# Reading a minibinder interface on peroxiredoxin-2

The target is peroxiredoxin-2 from the Sumatran orangutan, Pongo abelii, an enzyme that reduces peroxides. The site considered here is a helix together with a nearby strand and loops.

Target sequence: ASGNARIGKPAPDFKATAVVDGAFKEVKLSDYKGKYVVLFFYPLDFTFVCPTEIIAFSNRAEDFHKLGCEVLGVSVDSQFTHLAWINTPRKEGGLGPLNIPLLADVTRRLSEDYGVLKTDEGIAYRGLFIIDGKGVLRQITVNDLPVGRSVDEALRLVQAFQYTDEHGEGPCFASP

Starting minibinder, 78 residues: EPLSAEENFEAFKEEARRRYPNYEVKTRKFTDKEGNLGNVAYIVIGRRVFFAIAYGDKFEVYLAKDEKAFEEFLRSLQ

A model of the two together, with the target as the first chain:
């Protein structure tokens, strides 16, 4: 069946072209061994996508990096569309420069493997996945197209999982 | 291994044709301020122009809000 993303199991593997600091680079899940990964999907570049969410994750990239966590964005658009969007000023509906990679899921394999492909339109639902340093999937959020995810909640969850990794089960964490 | 600017330029054209099959991908040549020959590939989608530029070892991709902005951008390189 489509979608192999299950909490407590190895996250589905991937290899995709990403835009990283304005250049094209092949990115694989195995590149992130030893680090947490926040992998989030959005439907399309330029249309149907509110850039506010992507920009918010980019603005907080250093906060994630300090936790040993990388943040990756994914849509079904090509690396060329990603680069054009990054090169478009925010005033004109663009993203502007980003501090996080954008992965190109042109074949839809990544969206399909993570169970977020809306097959009738060939775009991704707004999924967010937290993968630990051993490559194990720890958290899944999937929203329908109109509702984005919270950067603060993603940060809170990474911190909480890291705390329990180090100390075992502890008190419930509030939002940081 | 990273693709060259020329390889990325050809890949852009192929992807644009595949993604936008009802639109024409056009090309033009230009000479930059330093005398280097360059190529631009572009597609007009509604009012906007989606385009890639290869010149020297550089490869860049942009979305211009309209044809006037696209022409101004190209002029700025020449």
């Amino acid at each position: 069946a489509s979608g192999n993303a299950r909490i407590g199991k190895p996250a589905p593997d991937f290899k995709a072209t990403a835009v990283v600091d304005g250049a094209f680079k092949e990115v694989k899940l195995s590149d992130y061994k030893g680090k947490y990964v926040v992998l989030f999907f959005y439907p399309l570049d330029f249309t149907f996508v509110c850039p506010t969410e992507i920009i918010a994750f980019s603005n907080r990239a250093e906060d994630f990096h300090k936790l040993g966590c990388e943040v990756l964005g994914v849509s079904v658009d090509s690396q060329f569309t990603h680069l054009a969007w990054i090169n478009t000023p925010r005033k004109e509906g663009g993203l502007g420069p980003l501090n996080i990679p954008l992965l190109a899921d042109v074949t839809r394999r990544l969206s399909e493997d993570y169970g977020v492909l809306k097959t009738d339109e060939g775009i991704a639902y707004r999924g967010l996945f937290i993968i630990d340093g051993k490559g194990v999937l720890r958290q899944i959020t999937v929203n329908d197209l109109p509702v984005g995810r919270s950067v603060d909640e993603a940060l809170r969850l990474v911190q909480a999982f890291q705390y329990t990794d180090e100390h075992g089960e502890g008190p419930c964490f509030a939002s940081p | 291994e990273p693709l060259s600017a020329e390889e990325n330029f050809e890949a852009f054209k192929e992807e644009a044709r595949r993604r936008y099959p009802n639109y024409e991908v056009k090309t033009r040549k230009f000479t930059d301020k330093e005398g280097n020959l360059g190529n631009v590939a572009y597609i007009v989608i509604g009012r906007r122009v989606f385009f890639a530029i290869a010149y020297g070892d550089k490869f860049e991709v942009y979305l211009a809000k309209d044809e006037k902005a696209f022409e101004e951008f190209l002029r700025s390189l020449q």

The target's helix presents F80, T81, L83, A84 and N87, with F24 on the strand and F46 and S78 in loops. The binder meets this surface with its first helix and its third and fourth strands.

All structures and outcomes below come from computation, and none has been measured in a laboratory. Each step makes one or more swaps in the incumbent, the best design so far, and is judged against it. Swapped positions always belong to the binder.

## Step 1

What follows from changing E to N at position 60, a fourth-strand residue with no steady target contact?

Prediction: The swap is expected to make little difference, and the starting design stays. N60 forms a hydrogen bond to target N87, and binder R19 gains a salt bridge with target D77. Added polar contacts need not improve a design, perhaps because they replace interactions with water.

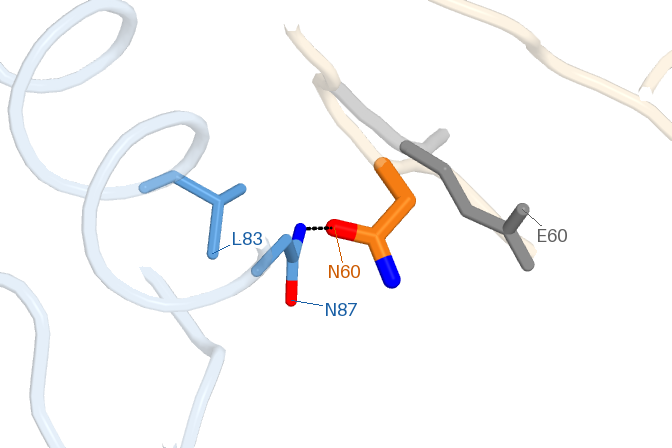
E to N at position 60 near target L83 and N87, with the old side chain gray, the new one orange and target residues blue. In every panel, a dashed line is a polar contact in that particular model; a bond that most other predictions lack is treated as absent in the text.

## Step 2

Binder F59 rests against target F24 and F80, while binder V61 touches target F80 and L83 and makes a backbone hydrogen bond to N87. What happens with F to I at position 59 and V to L at position 61?

Prediction: The pair is expected to hurt badly and is dropped. The binder can no longer be placed reliably on the target. Both replacements are hydrophobic, which suggests that shape matters here too, though either swap could be responsible.

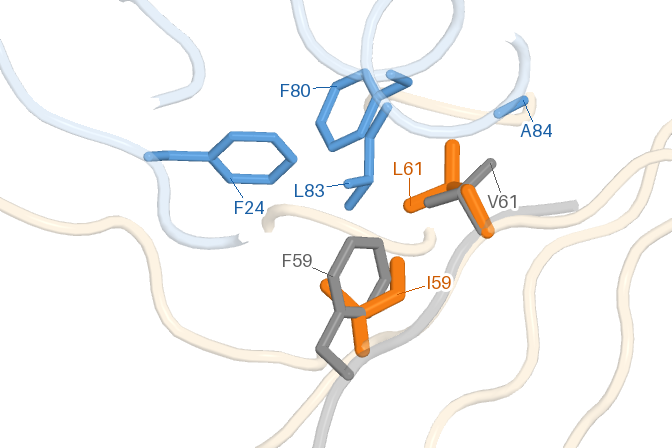
F to I at position 59 and V to L at position 61, with target F24, F80, L83 and A84.

## Step 3

On the binder's first helix, N8 touches target F24 and A11 touches target F80. How does the design fare with N to A at position 8 and A to F at position 11?

Prediction: These swaps are expected to hurt greatly, so neither is kept. No dependable bound arrangement emerges. A ring at position 11 may crowd target F80, or trimming position 8 may remove useful packing, but the two effects cannot be separated.

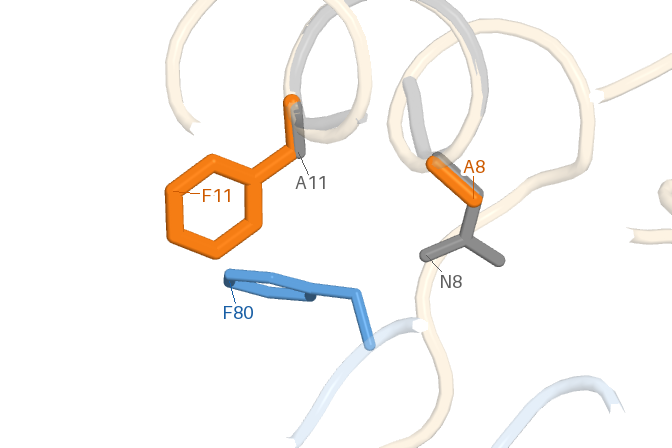
N to A at position 8 and A to F at position 11 near target F80, with the old binder laid onto the new pose.

## Step 4

Binder A64, on the fourth strand, has no lasting contact with the target. What does A to L at position 64 do?

Prediction: It is expected to help, and L64 enters the incumbent. Leucine makes no steady target contact either, so the contacts do not explain the gain. It may support the strand that carries the neighboring interface residues.

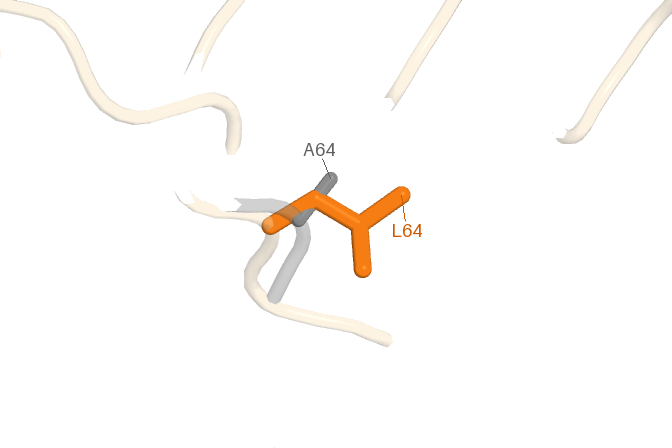
A to L at position 64, with no target residue close enough to draw.

## Step 5

Next door, binder L63 lies against target F46. What comes of L to Y at position 63?

Prediction: Tyrosine is expected to hurt, and leucine stays. Y63 still meets target F46, but binder F50 loses its contact with target T81. The larger, more polar side chain may shift how the sheet sits on the target.

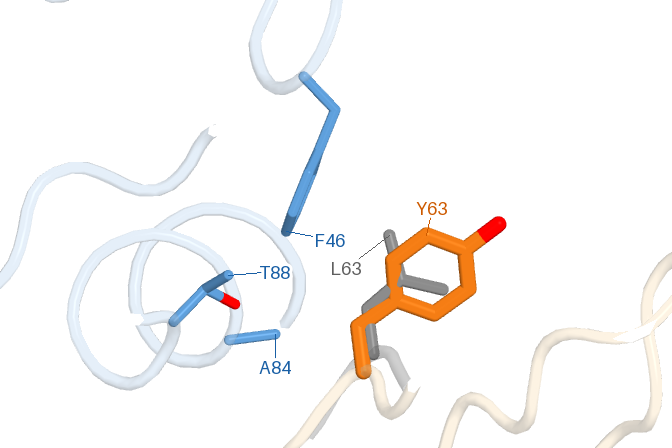
L to Y at position 63, with target F46, A84 and T88.

## Step 6

Binder E15, in the first helix, leans on target S78 and F80. What is the effect of E to W at position 15?

Prediction: The swap is expected neither to help nor to hurt, and is not kept. W15 touches the same residues, while binder F50 loses contact with target F80 and T81. Whatever the large ring adds may be offset by that lost packing.

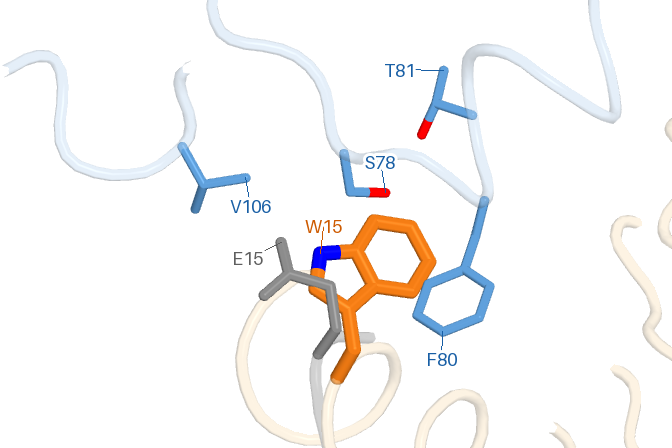
E to W at position 15, with target S78, F80, T81 and V106.

## Step 7

Neither S4, in a binder loop, nor E60, on its fourth strand, touches the target steadily. What if S to T at position 4 accompanies E to N at position 60?

Prediction: Together they are expected to help, and both are carried forward. N60 again hydrogen-bonds to target N87, while T4 makes no steady contact. Since N60 alone was neutral in step 1, the gain could come from T4, from the pairing, or from N60 now having L64 on the same strand.

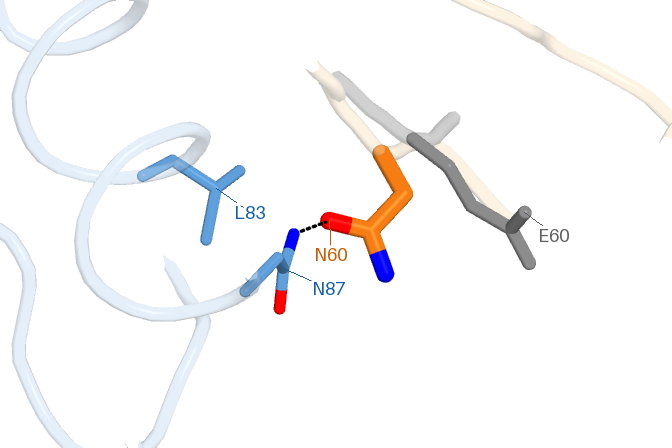
E to N at position 60, with target L83 and N87.

## Step 8

Binder N60 and the backbone of V61 hydrogen-bond to target N87, and the valine also sits against target F80 and L83. What results from N to S at position 60 with V to H at position 61?

Prediction: The combination is expected to hurt severely and is discarded. The binder's placement becomes uncertain. Histidine is larger and more polar than valine and may fit poorly beside target F80 and L83, although the shorter serine could also contribute.

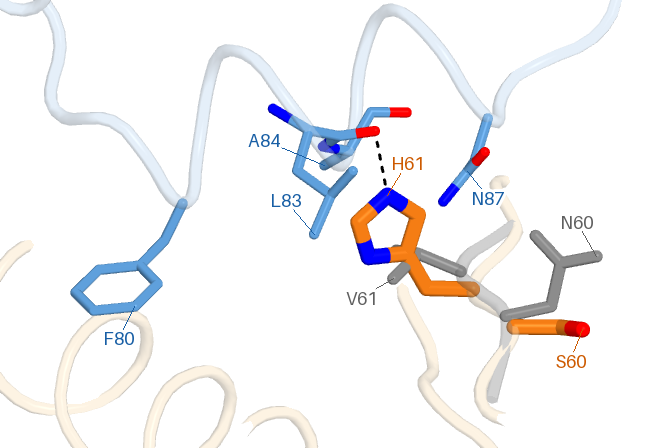
N to S at position 60 and V to H at position 61 near target F80, L83, A84 and N87, with the old binder laid onto the new pose.

## Step 9

Binder R28 and N39, on the first and second strands, lack steady target contacts. How do R to K at position 28 and N to Q at position 39 play out?

Prediction: No real change is expected, and the incumbent stands. Neither new residue engages the target. Keeping a positive charge at one position and an amide at the other probably disturbs little.

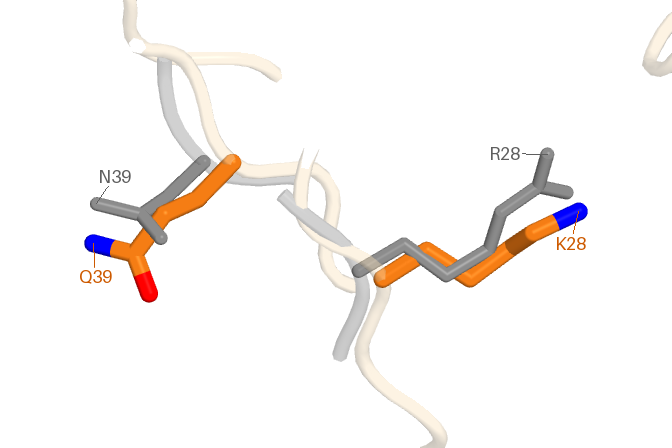
R to K at position 28 and N to Q at position 39, with no target residue near enough to show.

## Step 10

Binder F9 belongs to the first helix but makes no regular contact with the target. What about F to L at position 9?

Prediction: This swap is expected to hurt, so F9 remains. L9 has no steady target contact either, leaving the result unexplained by the interface. The ring may help the helix pack within this version of the binder.

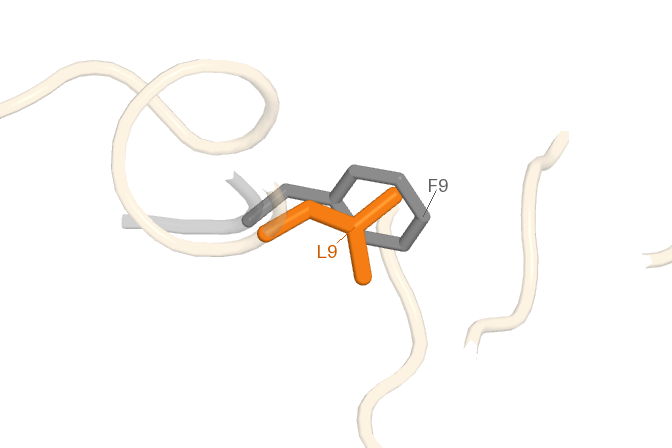
F to L at position 9, with no target residue in drawing range.

## Step 11

Binder R18, on the first helix, sits near the like-charged target R108, and binder Y62, on the fourth strand, rests on target N87. What follows from R to W at position 18 and Y to W at position 62?

Prediction: The tryptophans are expected to hurt a great deal and are rejected. W18 reaches target V106 and W62 still touches target N87, but binder A11 loses target F80. Binder R19 gains a salt bridge with target D77 while approaching target R108, so a like-charge pairing persists. The added bulk may displace the helix, though neither swap can be singled out.

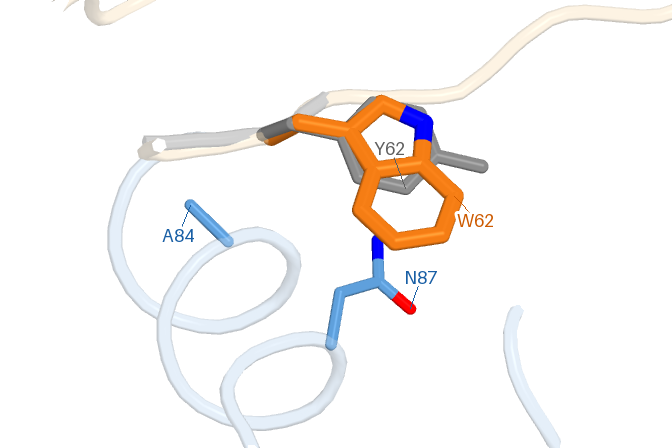
Y to W at position 62, with target A84 and N87.

## Step 12

Binder E15 lies against target S78 and F80. What does E to D at position 15, which keeps the charge on a shorter side chain, bring?

Prediction: The effect is expected to be about neutral, and E15 stays. D15 hydrogen-bonds to target S78 and still touches F80. Binder R19 gains a hydrogen bond to the backbone of target V76 and contact with D77, but also nears the positive target R108. These changes may roughly cancel.

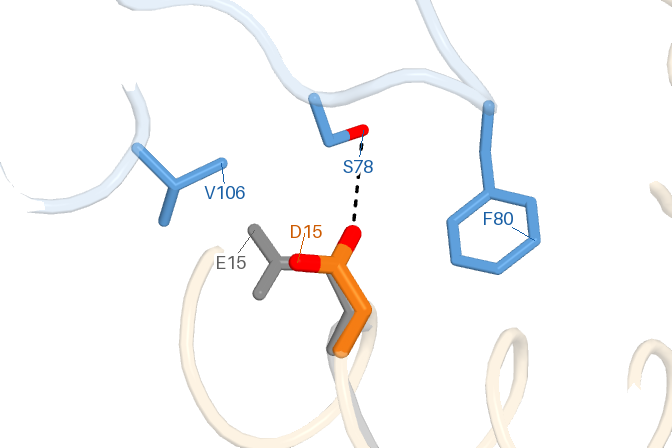
E to D at position 15, with target S78, F80 and V106.

## Step 13

Binder N22, in a loop, and F73, in the second helix, have no steady target partners. How does the design respond to N to R at position 22 and F to K at position 73?

Prediction: The pair is expected to help slightly, and both swaps join the incumbent. Neither new residue contacts the target steadily, so the interface offers no explanation. Both add positive charge and might act through the binder's own surface or fold, but their shares are unknown.

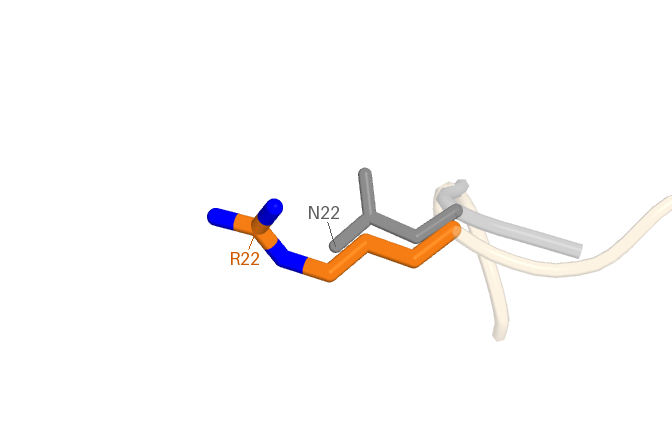
N to R at position 22, with no target residue close enough to draw.

## Step 14

In the binder's first helix, E14 has no steady target contact, while E15 touches target S78 and F80. What happens with E to A at position 14 and E to D at position 15?

Prediction: These swaps are expected to hurt and are left behind. D15 hydrogen-bonds to target S78 and keeps its contact with F80. Binder R19 forms a salt bridge with target D77 and takes over from binder R18 as the like charge near target R108. The contacts reveal no clear cause, and because the incumbent has changed since step 12, A14 cannot be blamed alone.

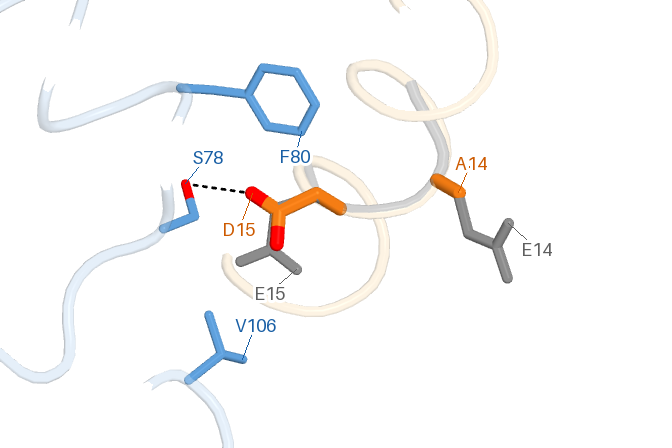
E to A at position 14 and E to D at position 15, with target S78, F80 and V106.

## Step 15

Binder F9 and K68, in the first and second helices, both lack lasting target contacts. What comes of F to L at position 9 with K to R at position 68?

Prediction: The design is expected to fare about the same, and the incumbent is retained. Neither new residue engages the target, and binder F50 loses contact with target T81. L9 alone was unfavorable in step 10, so R68 or the swaps adopted in step 13 may compensate, in a way the contacts do not show.

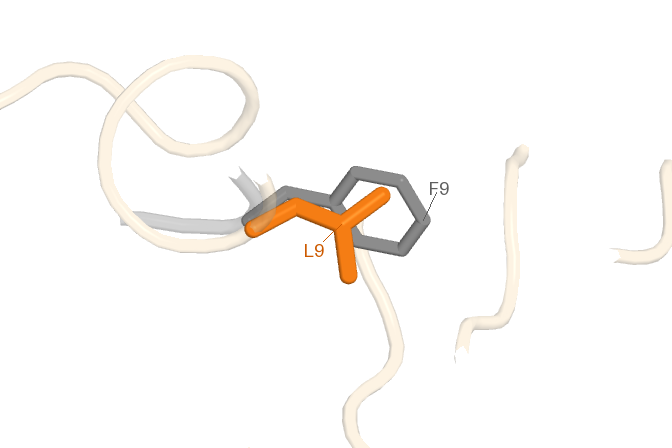
F to L at position 9, with no target residue near enough to show.

## Step 16

Binder F12, on the first helix, meets target F80, and binder F50, on the third strand, lies by target F80, T81 and A84. What is the effect of F to L at position 12 and F to A at position 50?

Prediction: Removing these rings is expected to hurt heavily, and both phenylalanines stay. The model finds no convincing way to seat the binder. Smaller side chains probably leave a gap around target F80, although the cost of each swap is unresolved.

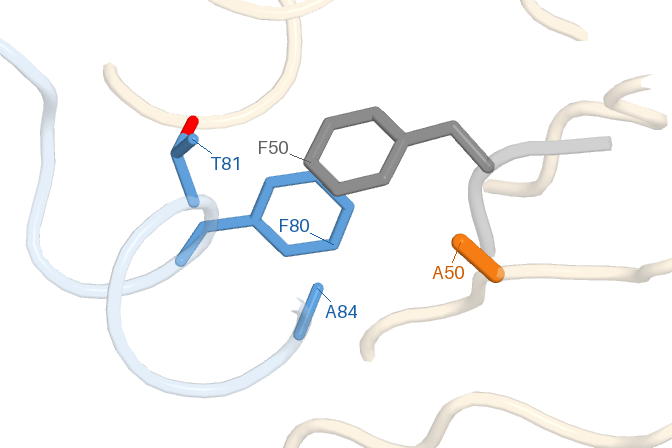
F to A at position 50, with target F80, T81 and A84.

## Step 17

Binder E15 contacts target S78 and F80, and binder N60 hydrogen-bonds to target N87. What if E to D at position 15 is paired with N to Q at position 60?

Prediction: Conservative as they look, the swaps are expected to hurt sharply and are dropped. D15 bonds to target S78 and touches F80, and Q60 still bonds to target N87. Binder R19 meets target V76 and D77 and replaces binder R18 near target R108. These contacts do not account for so large a loss. Possibly the altered side-chain lengths keep their hydrogen bonds only with strain.

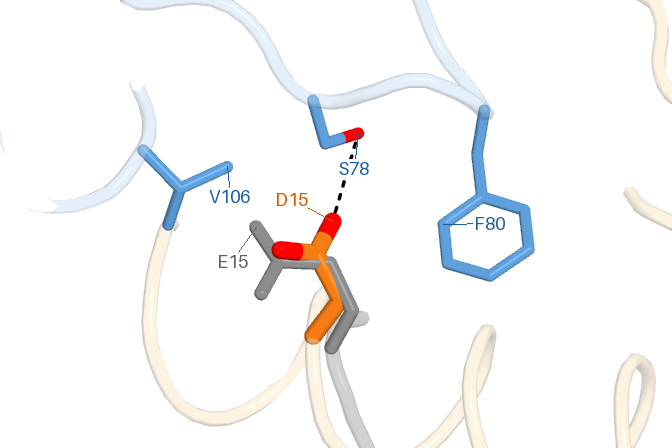
E to D at position 15, shown beside target S78, F80 and V106.

## Step 18

Binder F30, on the first strand, has no steady contact with the target. What does F to I at position 30 do?

Prediction: It is expected to leave things much as they are, and F30 is kept. I30 makes no steady target contact either. Isoleucine is hydrophobic and suits strands, so it may serve the fold equally well.

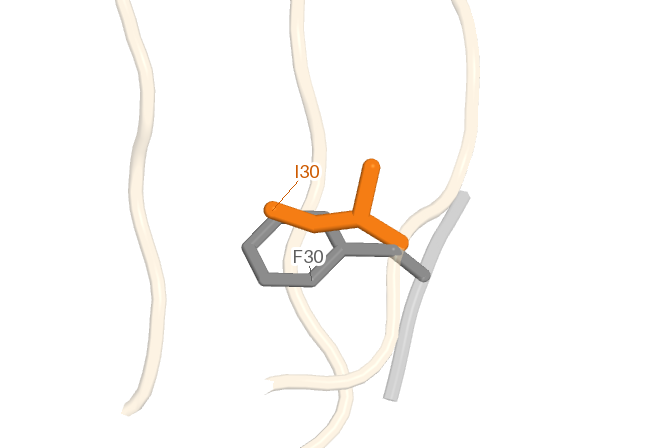
F to I at position 30, with no target residue in drawing range.

## Step 19

The incumbent now carries R22 and K73, and its E15 still rests on target S78 and F80. How does E to D at position 15 fare alone in this setting?

Prediction: It is expected to hurt, though with some doubt, and E15 stays. D15 hydrogen-bonds to target S78 and touches F80. Binder R19 bonds to the backbone of target V76 and touches D77 and S78, while binder R18 no longer lies near target R108. These seemingly favorable changes do not explain the result. Aspartate was neutral in step 12, so any cost may depend on the rest of the binder.

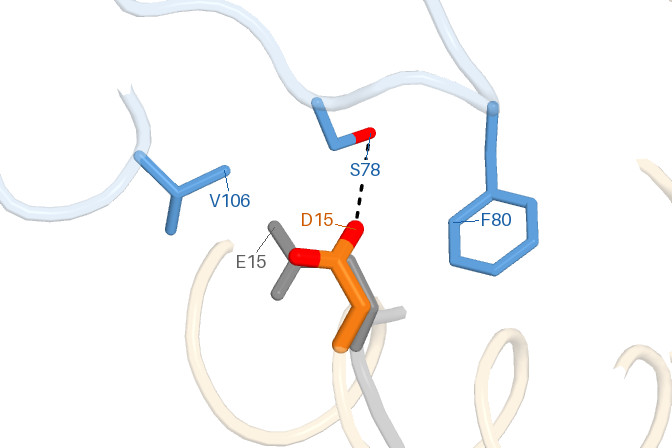
E to D at position 15, alongside target S78, F80 and V106.

## The resulting design

The best design is the incumbent from step 13, predicted to be far better than the start. It carries S to T at position 4, N to R at position 22, E to N at position 60, A to L at position 64 and F to K at position 73. Its interface is modelled with confidence, and among the new residues only N60 contacts the target steadily.

Final sequence: EPLTAEENFEAFKEEARRRYPRYEVKTRKFTDKEGNLGNVAYIVIGRRVFFAIAYGDKFNVYLLKDEKAFEEKLRSLQ

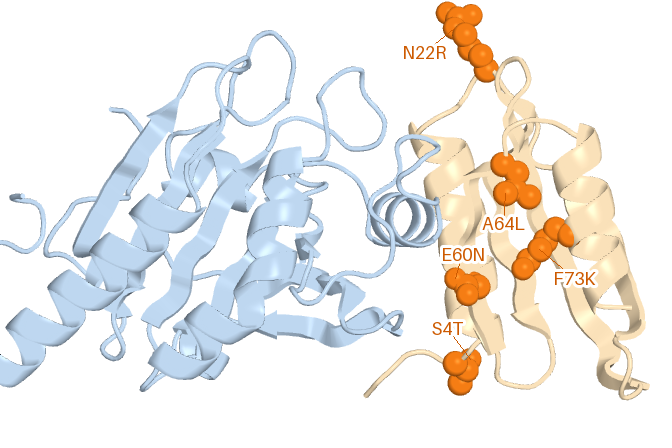
The whole final complex, with the target pale blue, the binder pale orange and side chains that differ from the start as orange spheres.

## What this target wants from a binder

The predictions favor a closely fitted, mostly hydrophobic surround for target F80: small A11, compact V61 and aromatic F12, F50 and F59 on the binder, with E15 beside target S78. Binder N8 and F59 cover target F24, and leucine is preferred to tyrosine at binder position 63, against target F46. Target N87 is met by hydrogen bonds from binder N60 and the V61 backbone, and by packing from binder Y62.

The predictions disfavor reshaping this core, whether by removing rings or by adding bulk or polarity, although most of that evidence comes from paired swaps. They also disfavor paired tryptophans at binder positions 18 and 62, and give no reason to replace glutamate at position 15. Extra polar contacts alone are a poor guide to improvement. The favored course is to preserve the packing around target F80 while exploring supporting positions outside the contact surface, such as binder position 64.